User: We have a nanobody designed against a reverse transcriptase from Benincaseae, possibly just one domain of it. How does it sit?

Target: MSCVVQSSLVIEIVRRQSEDINLQKKLEKSKKGLEVEFELRTDRAIVKQGRLCVSNISKLKNAILEEAHSATYTMHPGSTKMYRTLKKTYWWSGMKREIAEYVDRCLICQ

Starting nanobody: QVQLVESGGGLVQPGRSLRLSCAASGYNVRRGVAAWYRQAPGKQRELVASILGRDTINYADSVKGRFTISRDNGKNTVYLQMNSLKPEDTAVYYCNVGLGDYWGQGTQVTVSS

Predicted starting complex, target first:
Amino acid sequence: MSCVVQSSLVIEIVRRQSEDINLQKKLEKSKKGLEVEFELRTDRAIVKQGRLCVSNISKLKNAILEEAHSATYTMHPGSTKMYRTLKKTYWWSGMKREIAEYVDRCLICQ
Amino acid sequence: QVQLVESGGGLVQPGRSLRLSCAASGYNVRRGVAAWYRQAPGKQRELVASILGRDTINYADSVKGRFTISRDNGKNTVYLQMNSLKPEDTAVYYCNVGLGDYWGQGTQVTVSS
């Protein structure tokens, strides 16, 4: 099986990290031992405790939320389940609250 | 139950154009992630173009300016317009949606004199 193919979403997340001044500063502090939570993975992705850091770009975060919540015709997960699923892979500041807000605004889930 | 059906491949001469289509069922292309990959014999499958969400579009350097990814949300279909085709574009082209989970069966594109 081809397990070396990176998803297009991960490729874009990593590309946007290079433009994220705040995230680059956090990585630099971690390299100096001032913060130890951020690391550079071998594929050049910045991670926080193993979770892929997503830049504060509304379009990028919305793509992740749309994919997790509504891209298939299956049942829309509630905010708790959605957060449990996404936190295994992704990190951004305020993530739990933003997922709850997204689910609250979903017209299908009214 | 996600199904992807690619079409539009074929044999064409260098410099010509082809339009690939990927009709999706069980997946909402407007709300999700869509991409085209290609794989030439003996090579790794590589990303050609992607759409993330509404308007975040990326291209491989080798196809920039020649290929255009798009979608028609009414037809739930993703397209790859391939202009100025070169022999090095010869490959099986695969539609991919989701976080890497759903693949079409592929459509052959051959660019040859």

Model: The structures and binding effects here all come from assessing computer-built interfaces, with nothing measured. Numbering is sequential along each chain, with no antibody scheme.

In the nanobody's CDR1, Tyr27 hydrogen-bonds to target Glu67, Asn28 pairs backbones with target Ala71, and Arg31 forms a salt bridge with target Glu66. In CDR2, Leu52 rests on target Leu9 and Glu12, Asp55 pairs with target Lys59, and Asn58 hydrogen-bonds to target Glu12 and Arg15. CDR3's Leu99 lies against target Leu9 and Glu67. Framework residues Tyr37, Arg45, Leu47 and Trp103 meet the target's Val5 to Ile11 stretch.

User: Tell me what Arg31Ser/Asn58Tyr does to predicted affinity.

Model: Leaves it about unchanged. Ser31 still touches target Ser70 but gives up the salt bridge to Glu66, while Tyr58 only grazes target Glu12 and Arg15. This suggests that the lost polar bonds are dispensable here. The starting design remains the parent sequence.

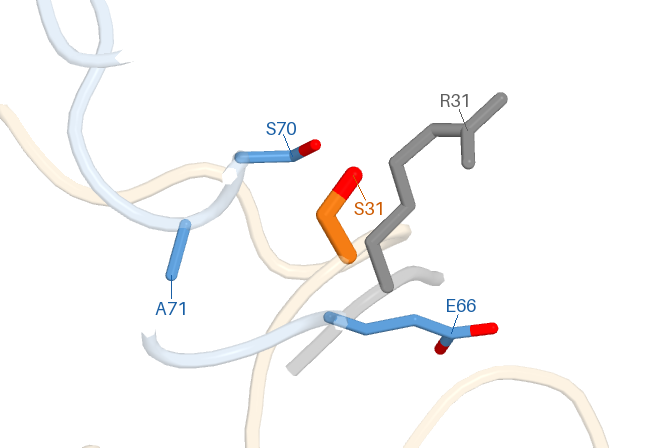
Arg31Ser beside target Glu66, Ser70 and Ala71, with the old side chain gray, the new one orange and target residues blue. Throughout, dashed lines are the polar contacts of just the one model drawn; the text counts only contacts that most of the models share.

User: If we make Arg31Ala/Gly53Arg, do we lose predicted affinity?

Model: Yes, it falls sharply, and the mutant has no reliable pose. Alanine cannot keep the salt bridge, but neither could serine. Suspicion therefore leans toward Arg53, a long, charged side chain where glycine just brushes the target's helical Ala63.

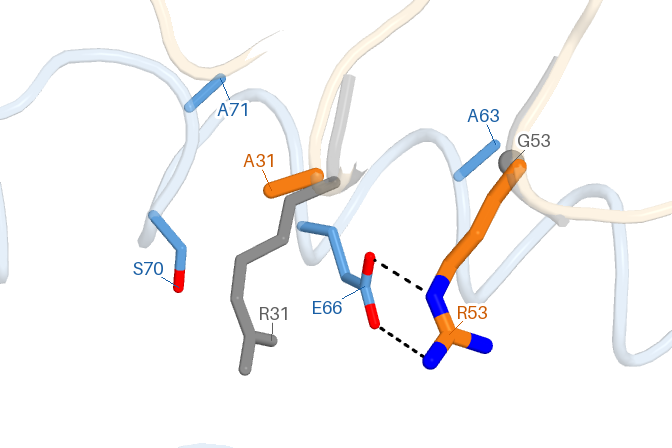
Arg31Ala/Gly53Arg with target Ala63, Glu66, Ser70 and Ala71.

User: What is your verdict on Val33Tyr/Gly98Met: a help, a hindrance or neither?

Model: A large predicted hindrance. Val33 lightly touches target Ser8 and Glu67, and CDR3's Gly98 also skims Glu67. The mutant's placement is uncertain, but light contact need not mean spare room, and either larger side chain could crowd the interface.

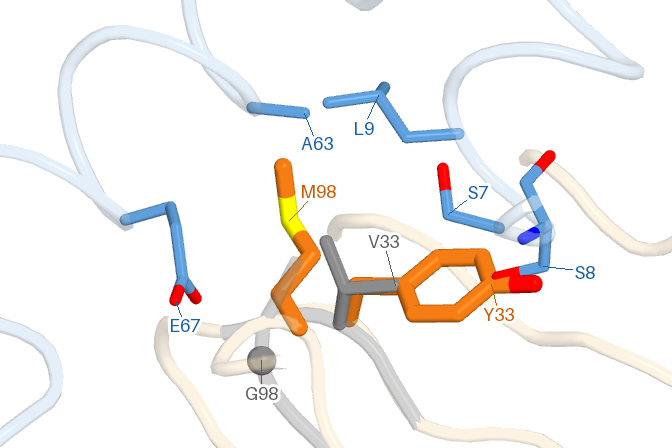
Val33Tyr/Gly98Met overlaid on the parent sequence's pose, near target Ser8, Leu9 and Glu67.

User: In which direction does Gly26Leu/Val33Arg push modelled binding?

Model: Downward. CDR1's Gly26 sits at the edge of the target loop carrying Thr72 and Tyr73. Arg33 might in principle pair with target Glu67, but no dependable pose emerges to support that, and either mutation could be responsible.

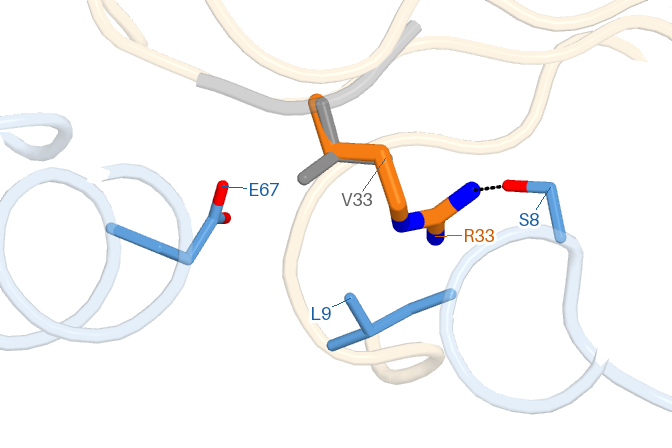
Val33Arg with target Ser8, Leu9 and Glu67.

User: Is Arg31Asn/Val33Pro predicted to be the better binder?

Model: No, predicted far worse, with no clear way of docking. Asparagine lacks arginine's charge and reach toward target Glu66. Proline removes a backbone NH and restricts the chain, so it may distort CDR1 beside target Glu67.

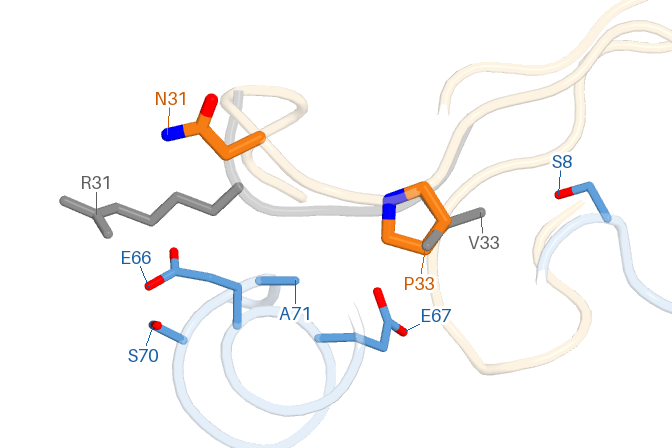
Arg31Asn/Val33Pro overlaid on the parent sequence's pose, near target Ser8, Glu66 and Glu67.

User: Tell me what Asn58Trp/Gly98Asn does to predicted affinity.

Model: Lowers it greatly, leaving the pose unresolved. Tryptophan replaces the small amide that bonds to target Glu12 and Arg15. Since the mutant with Tyr58 tolerates a ring there, filling the space at Gly98 is a plausible cause, though tryptophan is bulkier still.

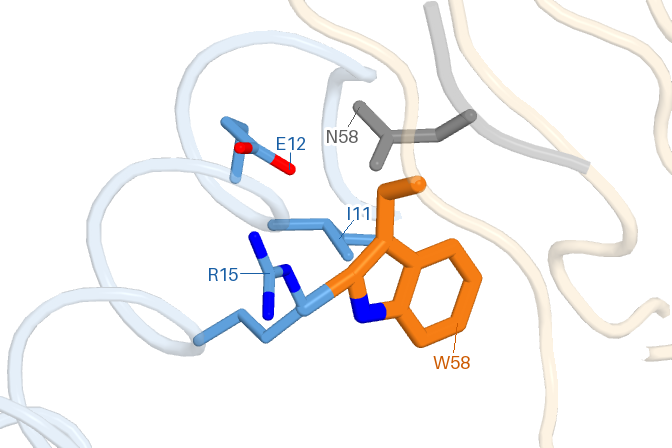
Asn58Trp with target Ile11, Glu12 and Arg15.

User: If we make Asn28Gln/Gly53Arg, does modelled affinity drop?

Model: Yes, steeply, and no convincing pose remains. Asn28 bonds to target Ala71 through its backbone, which glutamine could also do. Arg53 now appears in another poor mutant, hinting that it fits badly beside target Ala63.

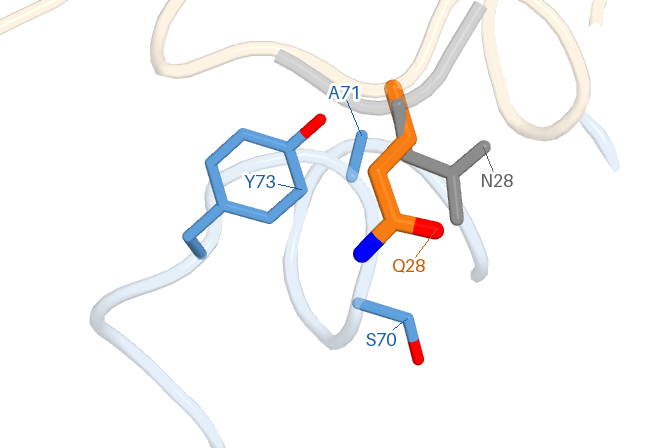
Asn28Gln with target Ser70, Ala71 and Tyr73.

User: Is Leu52Phe/Gly53Leu a help, a hindrance or neither?

Model: A predicted hindrance. Leu52 fits against target Leu9 and Glu12, and these mutations add a rigid ring there with a branched side chain next door. CDR2 may become too bulky for the target's helices, although the mutant's pose is too uncertain to tell.

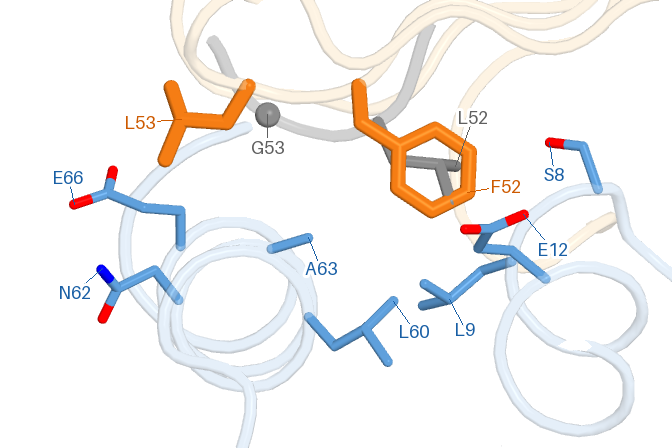
Leu52Phe/Gly53Leu with target Leu9, Glu12 and Ala63.

User: Which way does Asn58Asp/Leu99Tyr push predicted binding?

Model: Far downward, without a trustworthy pose. Asp58 brings a negative charge to a position that bonds with the target's acidic Glu12, inviting repulsion. Tyr99 may also be too large for leucine's place between target Leu9 and Glu67.

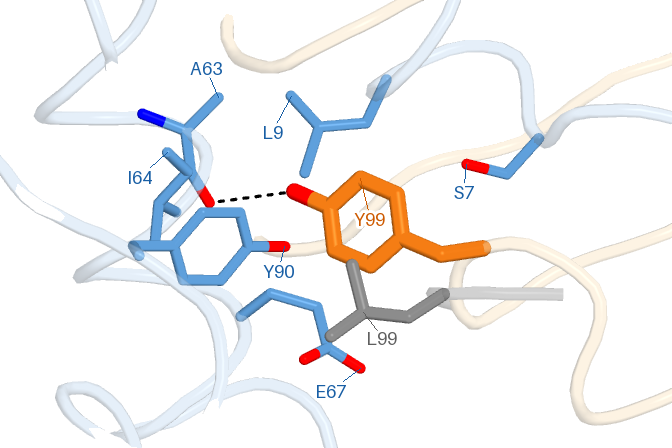
Leu99Tyr with target Leu9, Glu67 and Tyr90.

User: Is Tyr27Asn/Arg31Gly predicted to bind better?

Model: No, predicted much worse, and the model cannot place it confidently. Tyr27 both hydrogen-bonds to target Glu67 and lays its ring against Glu67 and Ala71. Asparagine is probably too short to do both, while Gly31 drops the contacts with target Glu66 and Ser70 and may loosen CDR1.

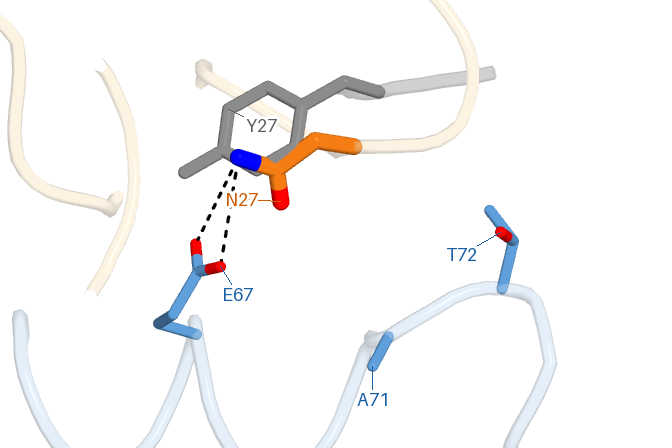
Tyr27Asn with target Glu67, Ala71 and Thr72.

User: Tell me what Asn28Thr/Asp101Asn does to predicted affinity.

Model: Raises it. Thr28 only grazes target Ala71, losing the backbone bond, and position 101 in CDR3 has no stable contact before or after. Elsewhere, Val33 gains packing and a backbone hydrogen bond with target Glu67, while Leu99 leaves target Leu9. Removing a negative charge may suit this acidic site, but the contacts do not clearly explain the gain. This mutant becomes the parent sequence.

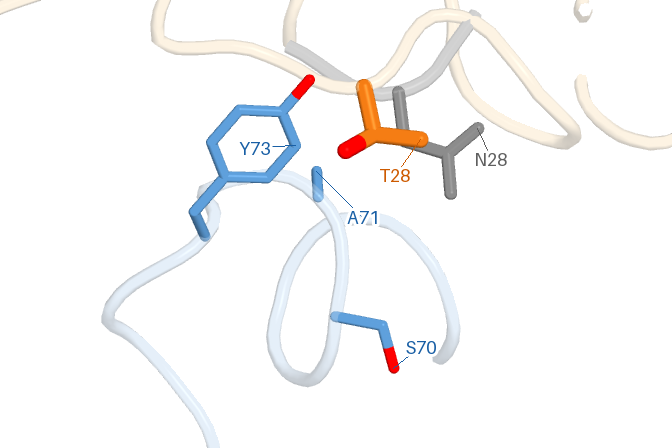
Asn28Thr with target Ser70, Ala71 and Tyr73.

User: If we now make Leu99His/Gly100Glu, do we lose predicted affinity?

Model: No, we gain it. Leu99 merely rests against target Glu67, whereas His99 hydrogen-bonds to it through both backbone and side chain. Like the glycine before it, Glu100 has no lasting target contact.

CDR1 shifts too: Thr28 settles on target Ala71, and Arg31 pairs backbones with target Glu67 and touches Ser70. Val33 loses its hold on target Glu67, and Thr56 its contact with target Glu12. A polar partner plausibly suits the glutamate better than leucine does, though Glu100 may contribute indirectly. Both mutations join the parent sequence.

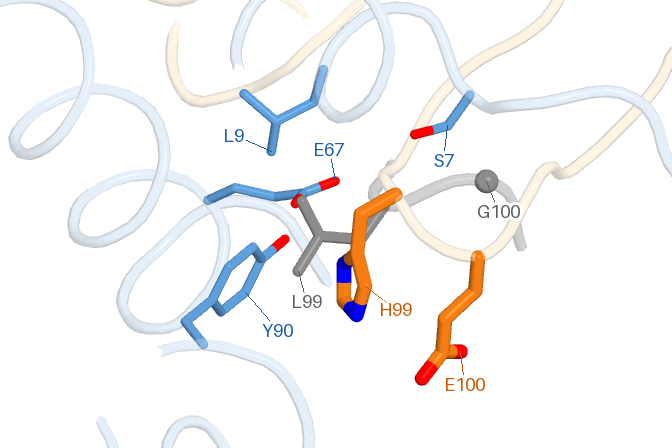
Leu99His/Gly100Glu with target Ser7, Leu9, Glu67 and Tyr90.

User: What is your verdict on Tyr27Asn/Gly32Leu?

Model: A major predicted hindrance, with no settled pose. Asn27 again removes the ring, which now covers target Thr72 as well as Glu67 and Ala71. Leu32 adds bulk where glycine skims those last two residues, so either mutation could unseat CDR1.

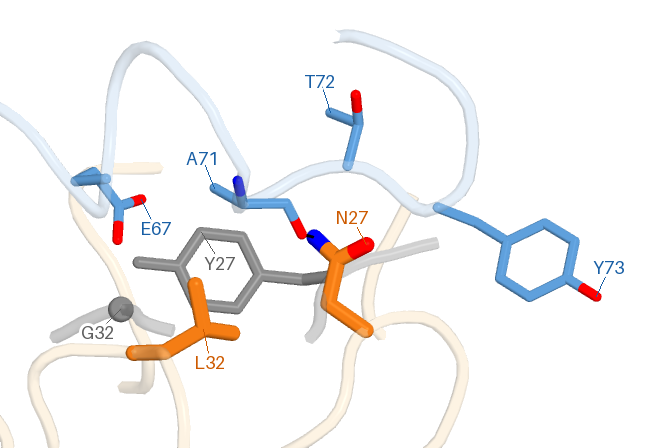
Tyr27Asn/Gly32Leu with target Glu67, Ala71, Thr72 and Tyr73.

User: In which direction does Leu52Phe/His99Leu push modelled binding?

Model: Sharply downward, and the pose becomes unreliable. Leucine cannot supply histidine's side-chain hydrogen bond to target Glu67. Phenylalanine may also disturb Leu52's fit against target Ser8, Leu9 and Glu12.

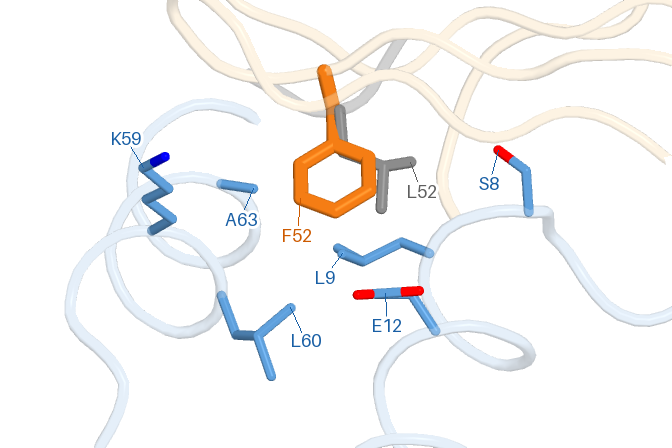
Leu52Phe with target Ser8, Leu9 and Glu12.

User: Is Arg31Trp/Gly32Thr predicted to be the better binder?

Model: No, predicted far worse, with its position on the target unclear. Arg31 lies along target Glu66, Ser70 and Ala71 and pairs backbones with Glu67. Tryptophan's bulk could upset that, or threonine could force a backbone shape different from glycine's.

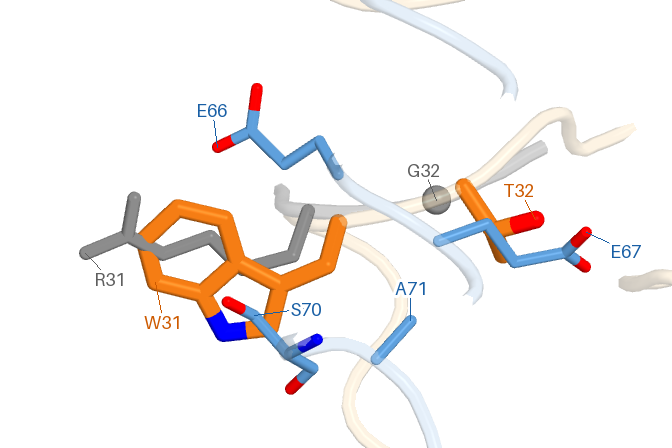
Arg31Trp/Gly32Thr overlaid on the parent sequence's pose, near target Glu66, Glu67, Ser70 and Ala71.

User: Tell me what Gly26Pro/Gly98Phe does to predicted affinity.

Model: Lowers it a great deal, and no credible pose appears. Gly26 skims the target's Ala71 to Tyr73 loop, and Gly98 skims target Ser7 and Glu67. Proline could bend CDR1 out of shape, while phenylalanine may simply lack room.

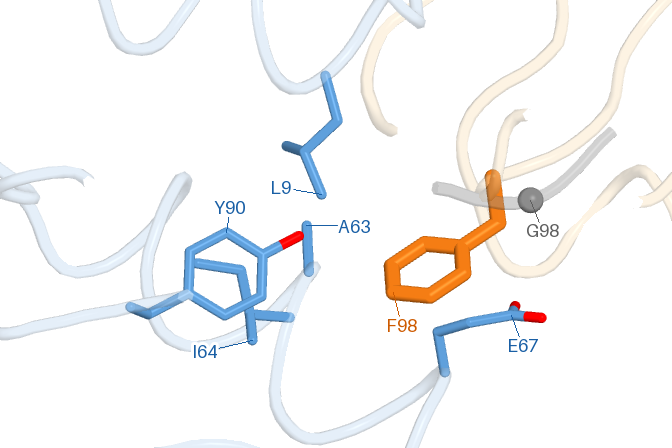
Gly98Phe with target Leu9, Ile64, Glu67 and Tyr90.

User: If we make Arg31Tyr/Ala34Val, does predicted affinity fall?

Model: No, it rises. Tyr31 gives up the salt bridge to target Glu66 but keeps the backbone bond to Glu67 and the packing on Ser70 and Ala71. Val34, like alanine, only brushes target Ser8. A flat ring may suit those small residues at the helix end, or valine may firm up the nanobody itself; the contacts cannot separate the two. This is the new parent sequence.

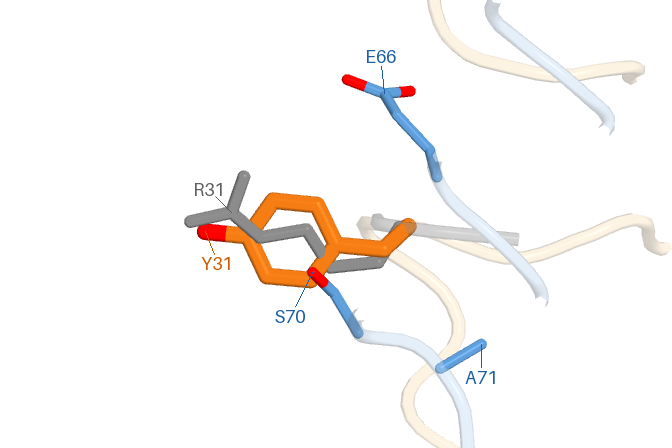
Arg31Tyr with target Glu66, Ser70 and Ala71.

User: Is Tyr31Arg/His99Leu a help, a hindrance or neither?

Model: A large predicted hindrance. Arg31 touches target Glu66 and Ser70, but has neither a salt bridge nor the backbone bond to Glu67. Leu99 keeps its backbone bond to target Glu67 and lies against Glu67 and Ala68, but the side-chain bond is gone. Arg45 gains contact with target Val5, while Asn101 loses its bond to that residue and Val33 leaves target Leu9. Weaker hydrogen bonding around target Glu67 is a likely contributor.

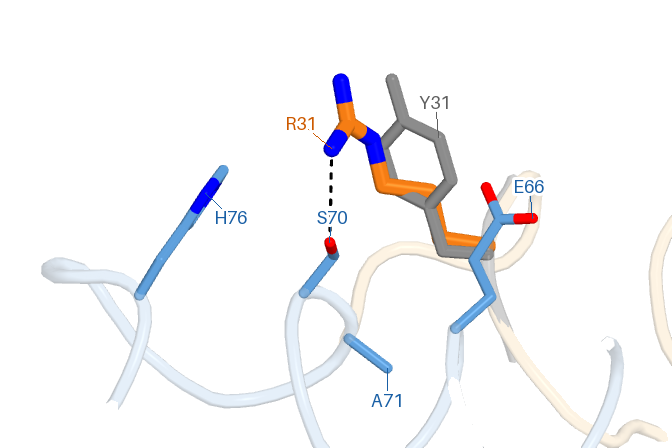
Tyr31Arg with target Glu66, Ser70 and Ala71.

User: Which way does Tyr27Ser/Leu52Ser push modelled binding?

Model: Far downward, with no well-defined pose. Serine is too small to replace either Tyr27's ring on target Glu67, Ala71 and Thr72 or Leu52's packing on target Ser8, Leu9 and Glu12. Both patches probably lose their close fit.

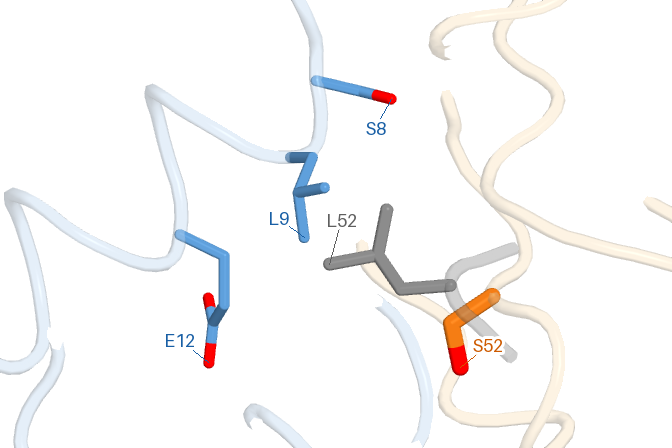
Leu52Ser overlaid on the parent sequence's pose, near target Ser8, Leu9 and Glu12.

User: Which design comes out best overall?

Model: The one carrying Asn28Thr/Arg31Tyr/Ala34Val/Leu99His/Gly100Glu/Asp101Asn. It is predicted to bind far better than the start, with moderate confidence in its interface.

Final nanobody: QVQLVESGGGLVQPGRSLRLSCAASGYTVRYGVVAWYRQAPGKQRELVASILGRDTINYADSVKGRFTISRDNGKNTVYLQMNSLKPEDTAVYYCNVGHENYWGQGTQVTVSS

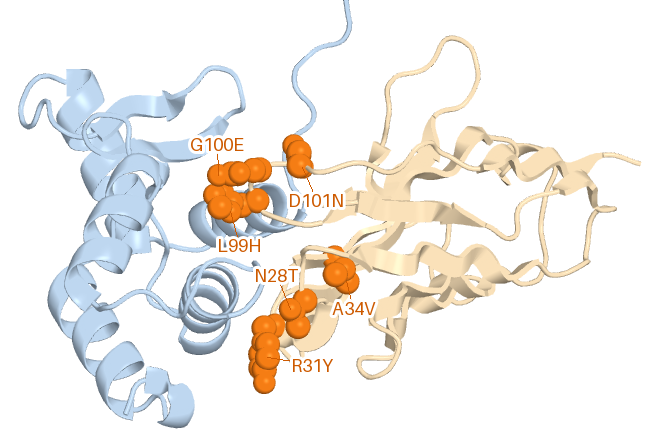
The whole final complex, with the target pale blue, the nanobody pale orange and side chains that differ from the start as orange spheres.

User: So what does this target want from a binder?

Model: The predictions favor surrounding target Glu67 with hydrogen-bond partners, here the binder's Tyr27, His99 and the backbone of Tyr31. The rings of Tyr27 and Tyr31, along with Thr28, cover the target's Ser70 to Thr72 stretch. Binder Arg54 pairs with target Glu66, so position 31 need not be charged.

On the target's Ser8 to Glu12 helix, they favor moderately sized aliphatic side chains at binder Val33, Leu47 and Leu52, with neutral Asn58 bonding to target Glu12. Binder Tyr37 and Trp103 lie against target Val5, and Asn101 bonds to its backbone.

They disfavor shrinking binder Tyr27, replacing Val33 or Leu52, returning His99 to leucine, and adding side chains at Gly26, Gly32, Gly53 or Gly98. Every mutation came paired with another, so these preferences are inferences, but the pattern favors keeping those glycines, preserving close packing and meeting target Glu67 with polar groups.